# Side-chain changes in a nanobody designed against a RelE/StbE toxin

The binder covered a patch of β-strands and neighbouring helices on the RelE/StbE replicon stabilization toxin from Euryarchaeota. This surface offered an exposed strand edge and hydrophobic side chains, flanked by lysines and glutamates. The binder was a 126-residue nanobody (VHH). All structures were predicted, and every binding outcome was computed from them rather than measured.

Target sequence: MSYEVYMLPKAKKKLDKFPDSHRIKQKLEELENFPNVRNVVRISENIYRMRIGDYRALFKVYEETSVIVVVNVDVRGRIYKGL

Starting nanobody: QVQLVESGGGPVEAGGSLRLSCAASGRDVGSYDLAWFRQAPGKEREFLSVLYWDSGSASIADSVKGRFTMSRDPAKITVYLQMNGLKPEDTAVYYCAAVLARIGSRPPRHLIYYDWGQGTQVTVSS

Folding the sequences together gives this model.
């Protein structure tokens, strides 16, 4: 069963303001195939980071429900601010 | 903080129609999807529909498909629930909810609610 991918409202608001928002959303859709997805590293127990060009996305994985929640999207170097 | 204000409820005769509105405001307006639920006295809350804000498309629960439709006004950050062919069984408090935005094109299996409105009463009489 594939994962369903959601975004926190604050992450979605930031994403929508990036000029690359459409392309970033397409890459985030690949997380439906988690864990079979490229450019992803584990940060902690249920937190992962995906590289999307010059951007990074932080997401949490909920295995019990096959849900992923994107908690932040930003340019590299700023992705952990506000966590 | 999200603020959701439902309106348009009230009494209606069986077979009649109502249009409910949910106006969303707050810091992250436009960054979540909006859904309608209802709760009849003594019953569990029932999902009715969700509108995916980015596309404007909606998913409608099978129990009301063909009678209820959902739409939006993006300029006002408002969603509507058009209810036709109303029956006494539709009597309930109708709630608008903010749910996490979905990434992807497939209908979701889950709704992850973020906040709720206070509800609007719909009463359908014979």
């Amino acid at each position: 069963m594939s994962y369903e991918v959601y975004m926190l409202p604050k992450a979605k608001k930031k994403l929508d303001k990036f000029p690359d928002s459409h392309r970033i959303k397409q890459k985030l859709e690949e997380l439906e195939n988690f864990p079979n997805v490229r450019n992803v590293v584990r940060i902690s127990e249920n937190i992962y980071r995906m590289r999307i060009g010059d951007y990074r996305a932080l997401f949490k994985v909920y295995e019990e429900t096959s849900v992923i929640v994107v908690v932040n999207v930003d340019v590299r170097g700023r992705i952990y601010k506000g966590l | 903080q999200v603020q959701l204000v439902e309106s348009g409820g009230g009494p209606v005769e069986a077979g009649g129609s109502l249009r409910l509105s949910c106006a969303a405001s707050g810091r992250d307006v436009g960054s979540y999807d909006l859904a309608w639920f209802r709760q009849a006295p003594g019953k569990e809350r029932e999902f009715l529909s969700v509108l995916y804000w980015d596309s404007g498309s909606a998913s409608i629960a099978d129990s009301v498909k063909g009678r209820f439709t959902m739409s939006r006004d993006p300029a006002k950050i408002t969603v509507y629930l058009q209810m036709n062919g109303l029956k006494p069984e539709d009597t309930a408090v109708y709630y608008c909810a903010a749910v996490l935005a979905r990434i992807g094109s497939r209908p979701p299996r889950h709704l992850i609610y973020y906040d709720w409105g206070q509800g609007t009463q719909v009463t359908v009489s014979s």

Numbering runs sequentially along each chain and follows no antibody scheme. Residues belong to the binder unless marked as the target's.

In the starting model, Ala101 and Ile103 of CDR3 formed backbone hydrogen bonds with target Met7 and Val5, while Arg102 and Arg109 formed salt bridges with target Glu4. CDR1 rested against target Pro9, and Asp54 of CDR2 paired with target Lys12 and Lys25. Each variant was made from, and compared with, the best design so far, called the baseline.

## 1. I112V

Introducing I112V brought a decline in predicted binding. Ile112 in CDR3 lay against target Tyr6, and the shorter valine still reached that ring, though perhaps less snugly. Elsewhere, Asp28 lost its contact with target Lys10. Isoleucine was retained.

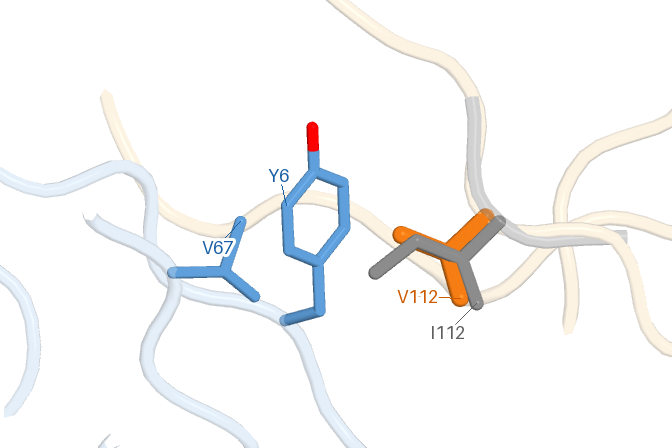
I112V is shown near target Tyr6 and Val67, with the old side chain gray, the new one orange and the target's residues blue. Here and below, any dashes link polar atoms that lie close in one sampled model; the text goes by what most predictions agree on, which may be fewer bonds.

## 2. S31V

For S31V, computed affinity fell below the baseline. Ser31 in CDR1 touched target Pro9, Lys12 and Lys13, whereas valine met only the lysines, and Asp28 came away from target Pro9 and Lys10. A branched side chain may have kept the loop from settling against this helix. The change was dropped.

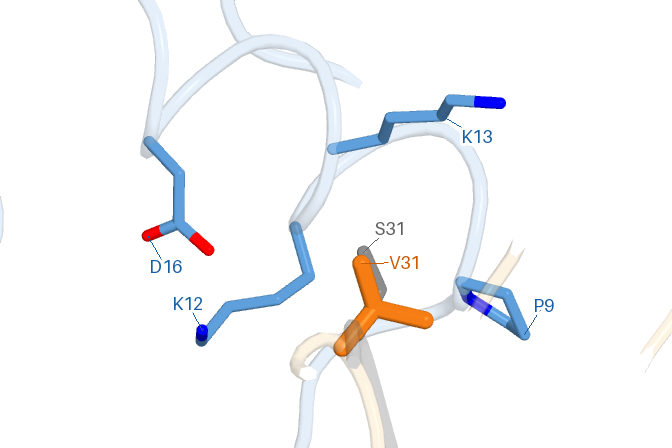
S31V is shown with target Pro9, Lys12, Lys13 and Asp16.

## 3. L100F

Next to the baseline, the L100F variant was predicted to bind far worse. Leu100 in CDR3 sat in a hydrophobic patch formed by target Tyr6, Leu8, Pro9 and Val69. Phenylalanine touched the same residues, so the contacts alone did not explain the loss. Its rigid ring may have fitted the patch less well than leucine, which was kept.

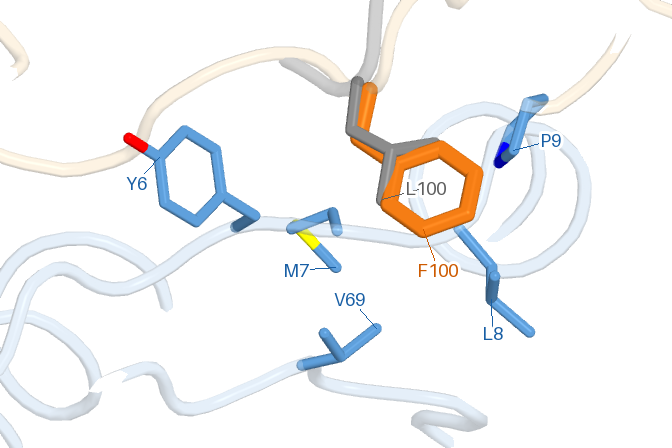
L100F is shown among target Tyr6, Met7, Leu8, Pro9 and Val69.

## 4. S31E

Modelling suggested that, with S31E, the binder lost affinity. Glutamate kept the serine's contacts and added a salt bridge to target Lys12, but it also brought negative charge close to target Asp16. Asp28 lost target Lys10, and Leu100 lost target Val69. Repulsion or added bulk may have outweighed the new bridge, and bulk would also fit the valine result. Ser31 stayed.

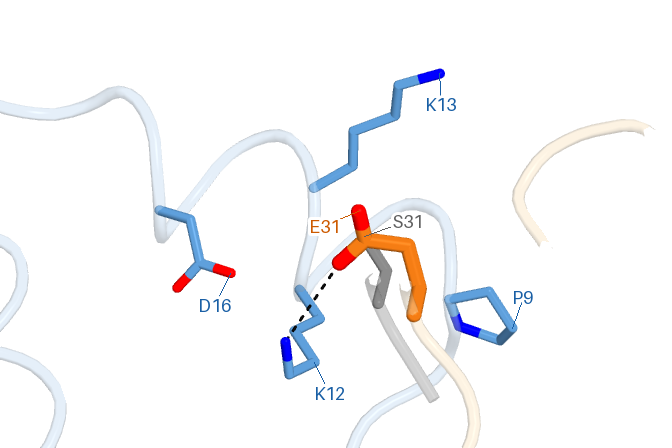
S31E is shown beside target Pro9, Lys12, Lys13 and Asp16.

## 5. R106G

The R106G variant was expected to engage the target more strongly. Arg106 in CDR3 had only grazed target Ser2, and glycine made no stable contact. However, Ile103 now reached target Lys25, and Arg109 gained a hydrogen bond to the backbone of target Ser66, although Asp28 lost its packing against target Pro9 and Lys10. Glycine's flexibility may have let CDR3 seat more favourably. This variant became the baseline.

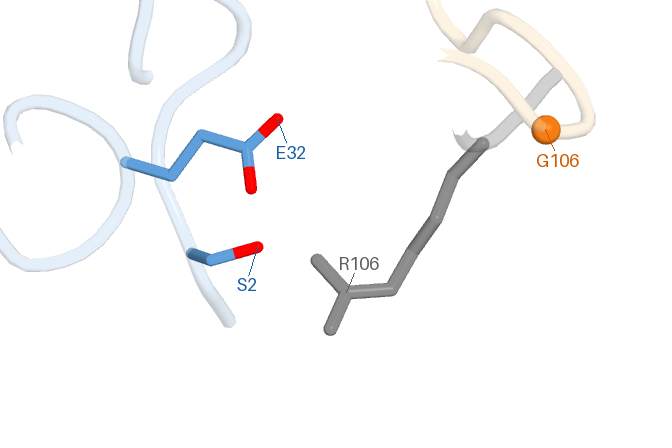
R106G is shown with target Ser2 and Glu32.

## 6. D28N

Introducing D28N lowered predicted binding. In the new baseline, Asp28 of CDR1 formed a salt bridge with target Lys13. Asparagine, similar in size but neutral, gave up that bridge and rested against target Pro9. Arg102 gained a bridge to target Glu4, while Ile103 lost target Lys25. The result suggested that negative charge suited this lysine-rich helix, and aspartate was retained.

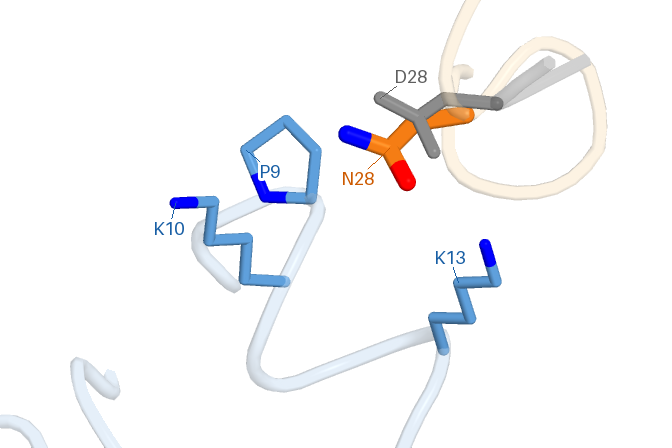
D28N is shown near target Pro9, Lys10 and Lys13.

## 7. R27K+Y114D

For R27K+Y114D, computed affinity rose above the baseline. Arg27 in CDR1 had brushed target Lys13, and its lysine replacement made no lasting contact. In CDR3, Tyr114 had no consistent partner, and aspartate only skimmed target Pro9. These marginal contacts did not explain the gain. A less positive binder may have suited the nearby target lysines, but neither change was tested alone. Both were carried forward.

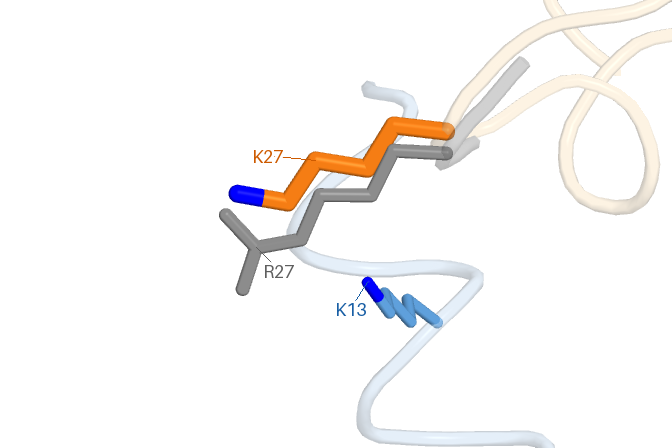
R27K is shown with target Lys13.

## 8. R102Q

Compared with the baseline, the R102Q variant was predicted to bind much more weakly. Arg102 in CDR3 lay across target Glu4 and Tyr6, whereas glutamine touched only the tyrosine. A new hydrogen bond from His110 to target Glu4 did not make up the difference. Although the arginine formed no salt bridge in this baseline, its length and charge probably suited the acidic surroundings. The change was discarded.

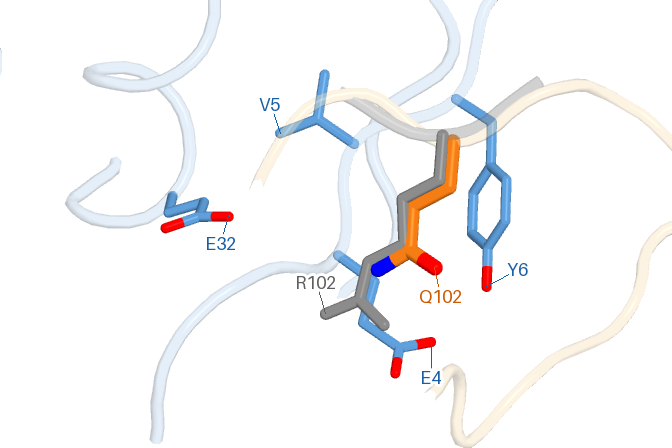
R102Q is shown with target Glu4, Val5, Tyr6 and Glu32.

## 9. P108N

Modelling suggested that P108N cost the binder a great deal of affinity. Proline and asparagine at this CDR3 position both made only glancing contact with target Glu4 and Tyr6. The adjacent Arg109, however, lost its hydrogen bond to the backbone of target Ser2. New contacts from Asp28 to target Pro9 and from Arg102 to target Glu32 did not compensate. Proline, whose ring may have held the loop in shape, was kept.

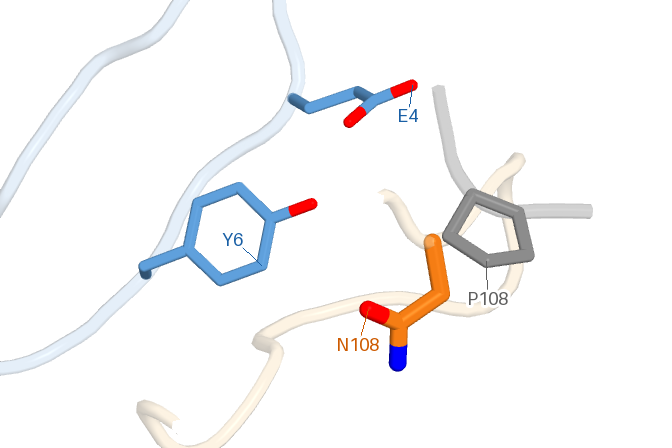
P108N is shown near target Glu4 and Tyr6.

## 10. D28R+P108F

The D28R+P108F variant's predicted engagement with the target faded sharply. The binder could not be placed reliably, so its new contacts were unknown. Arginine removed the negative charge that had paired with target Lys13, and phenylalanine removed proline's restraint on CDR3. Either could have contributed, and neither change was adopted.

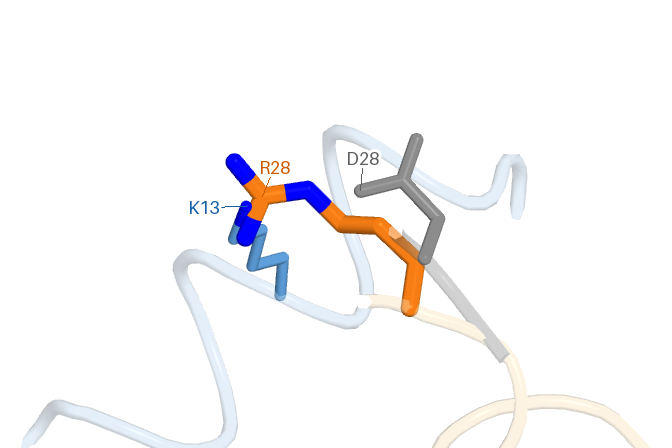
D28R is shown near target Lys13, with the variant superimposed on the earlier design's pose.

## 11. D54S

Introducing D54S produced a steep decline in predicted binding. Asp54 in CDR2 formed salt bridges with target Lys12 and Lys25, which the short, neutral serine scarcely reached. The change ended a close approach to the like charge of target Asp16, and Arg102 gained a bridge to target Glu4, but pairing with the lysines apparently mattered more. Asp54 remained.

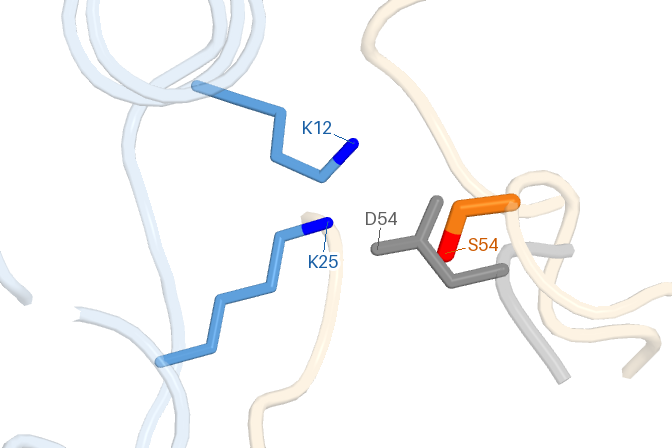
D54S is shown with target Lys12 and Lys25.

## 12. R102N

For R102N, computed affinity fell far below the baseline. Asparagine stayed against target Tyr6 and formed a hydrogen bond to the backbone of target Val5, but no longer reached target Glu4. Leu100 lost target Pro9 and His110 lost target Val67, while Asp28 gained target Pro9. As with glutamine, a shorter, neutral amide seemed a poor substitute beside the glutamate. Arginine was again retained.

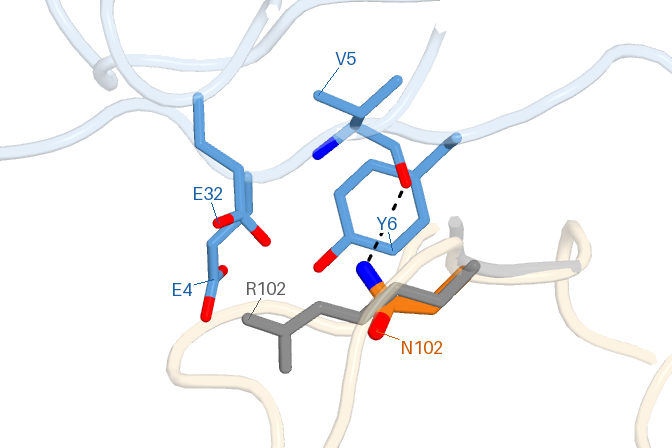
R102N is shown beside target Glu4, Val5, Tyr6 and Glu32.

## 13. G104R

Next to the baseline, the G104R variant was predicted to bind worse. Gly104 in CDR3 only just reached target Glu29 and Glu32, whereas arginine packed against both and formed salt bridges with them. CDR1 also gained contacts with target Pro9 and Lys13. These additions did not account for the decline. The loop may have needed glycine's small size or backbone freedom, and the change was dropped.

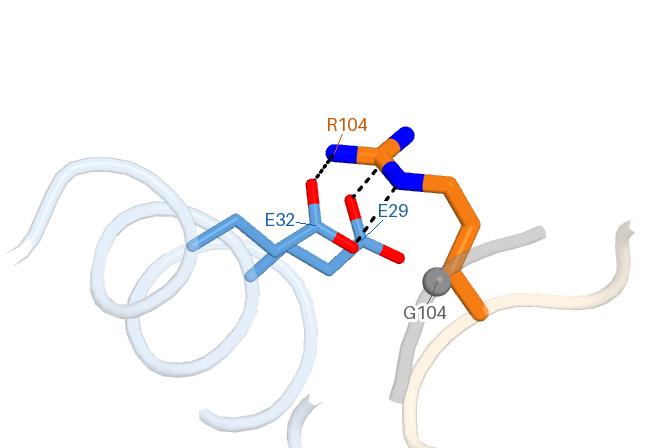
G104R is shown with target Glu29 and Glu32.

## 14. H110Y

Modelling suggested that the binder lost affinity with H110Y. His110 in CDR3 used its backbone to form hydrogen bonds with target Glu4 and Tyr6, and it lay against target Thr65 and Val67. Tyrosine preserved all of these contacts, leaving no clear explanation, although its larger ring may have fitted less comfortably. Histidine stayed.

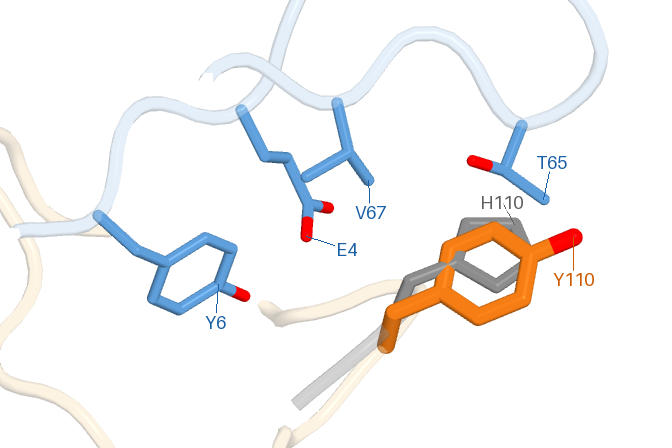
H110Y is shown among target Glu4, Tyr6, Thr65 and Val67.

## 15. R109P

The R109P variant was expected to engage the target far more weakly. Arg109 in CDR3 held target Glu4 through packing, a salt bridge and a backbone hydrogen bond, and it also bonded to the backbone of target Ser2. Proline kept only the packing, and His110 lost target Val67. Proline has neither a positive charge nor a backbone NH to donate, which probably explained the loss. The change was discarded.

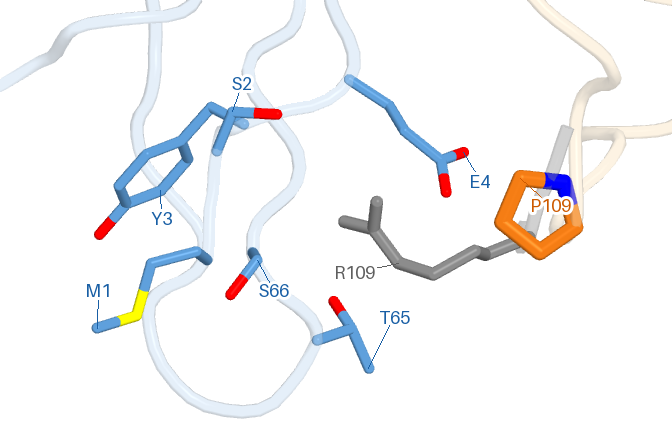
R109P is shown with target Met1, Ser2, Tyr3, Glu4, Thr65 and Ser66.

## 16. P108F+H110L

Introducing P108F+H110L brought a large drop in predicted binding. The binder shifted on the target, and Phe108 found no stable partner. Leu110 merely grazed target Tyr6, having lost the histidine's backbone hydrogen bonds and its packing against target Thr65 and Val67. Tyr113 gained target Leu8, but Asp28 lost its salt bridge and Ser31 left target Pro9 and Lys12. The effects of the two changes could not be separated, and neither was kept.

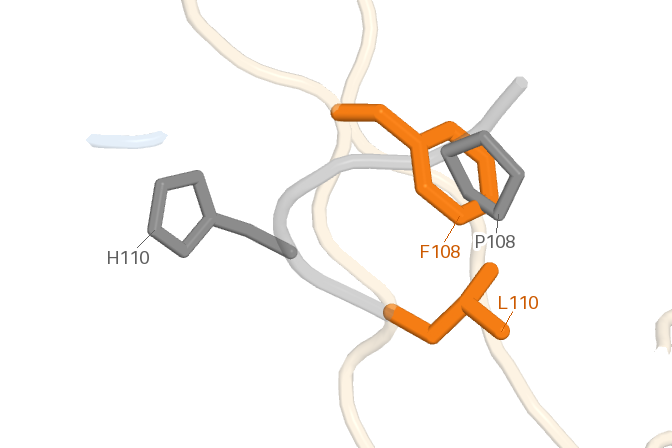
P108F+H110L is shown with the earlier binder superimposed on the new pose.

## 17. Y113P

For Y113P, computed affinity improved on the baseline. Neither tyrosine nor proline at this CDR3 position made a sustained contact with the target, so the contacts offered no explanation. Proline restricts the backbone and may have steadied the stretch of loop just before it, which did meet the target. This variant became the baseline.

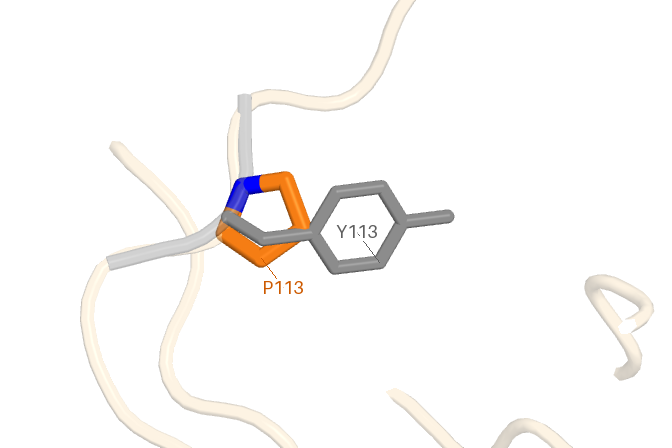
Y113P is shown with no target residue close enough to be drawn.

## 18. S57R

The S57R variant was predicted to bind about as well as the baseline. Neither serine nor arginine at this CDR2 position had a consistent partner on the target, so the added length and charge presumably lay outside the interface. The baseline kept its serine.

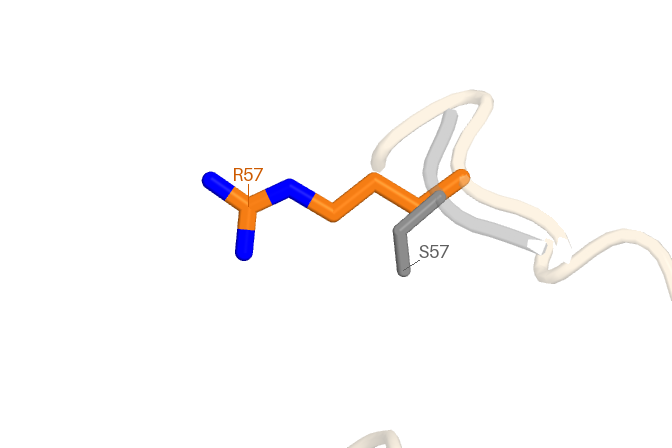
S57R is shown with no target residue within drawing range.

## 19. G104L

Modelling suggested that, with G104L, the binder lost affinity. Leucine lay against target Glu29 and Glu32, which glycine had hardly touched, but Arg102 lost its packing against target Glu4 and Ile103 lost target Lys25. Both a charged and a hydrophobic replacement had thus fared worse, suggesting that the loop tolerated a large side chain poorly here. Glycine was retained.

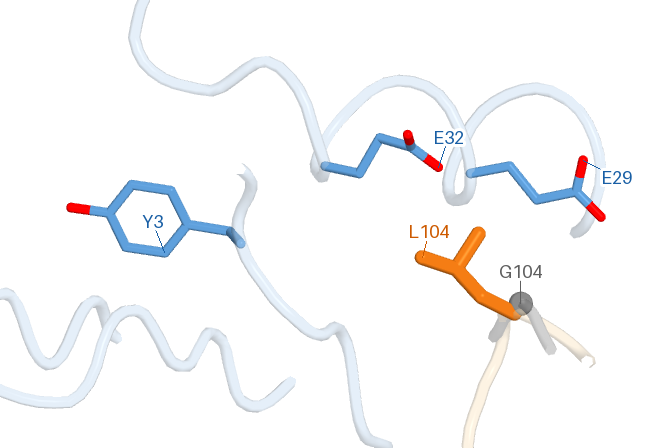
G104L is shown near target Tyr3, Glu29 and Glu32.

## The resulting design

The best design carried R27K+R106G+Y113P+Y114D. It was predicted to bind far better than the starting nanobody, and its interface was modelled with confidence.

Final nanobody: QVQLVESGGGPVEAGGSLRLSCAASGKDVGSYDLAWFRQAPGKEREFLSVLYWDSGSASIADSVKGRFTMSRDPAKITVYLQMNGLKPEDTAVYYCAAVLARIGSGPPRHLIPDDWGQGTQVTVSS

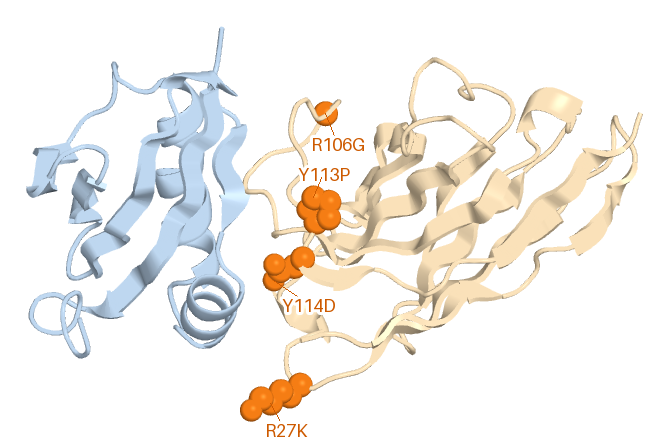
The whole final complex is shown with the target pale blue, the binder pale orange and the side chains that differ from the start as orange spheres.

## What the predictions favoured

CDR3 carried most of the final interface. Ala101 and Ile103 paired with the backbone of target Met7 and Val5, and Ile103 also packed against target Lys25, Leu28 and Glu29, although neither binder position was varied. Leu100, Leu111 and Ile112 supplied aliphatic side chains around target Tyr6. The predictions preferred leucine to phenylalanine at 100, isoleucine to valine at 112 and histidine to tyrosine at 110.

Around this core, the predictions favoured complementary charges: arginines at 102 and 109 for target Glu4, aspartate at 54 for target Lys12 and Lys25, and aspartate at 28 for target Lys13. They also favoured a small serine at 31, glycine at 104 and proline at 108.

All the predicted gains came from positions with little or no direct contact, possibly through loop shape or overall charge. The models therefore favoured adjusting the periphery while preserving the core. They argued against neutralizing the charged anchors, replacing Pro108, putting proline at 109 or enlarging residues 31 and 104, even where a larger side chain added a salt bridge.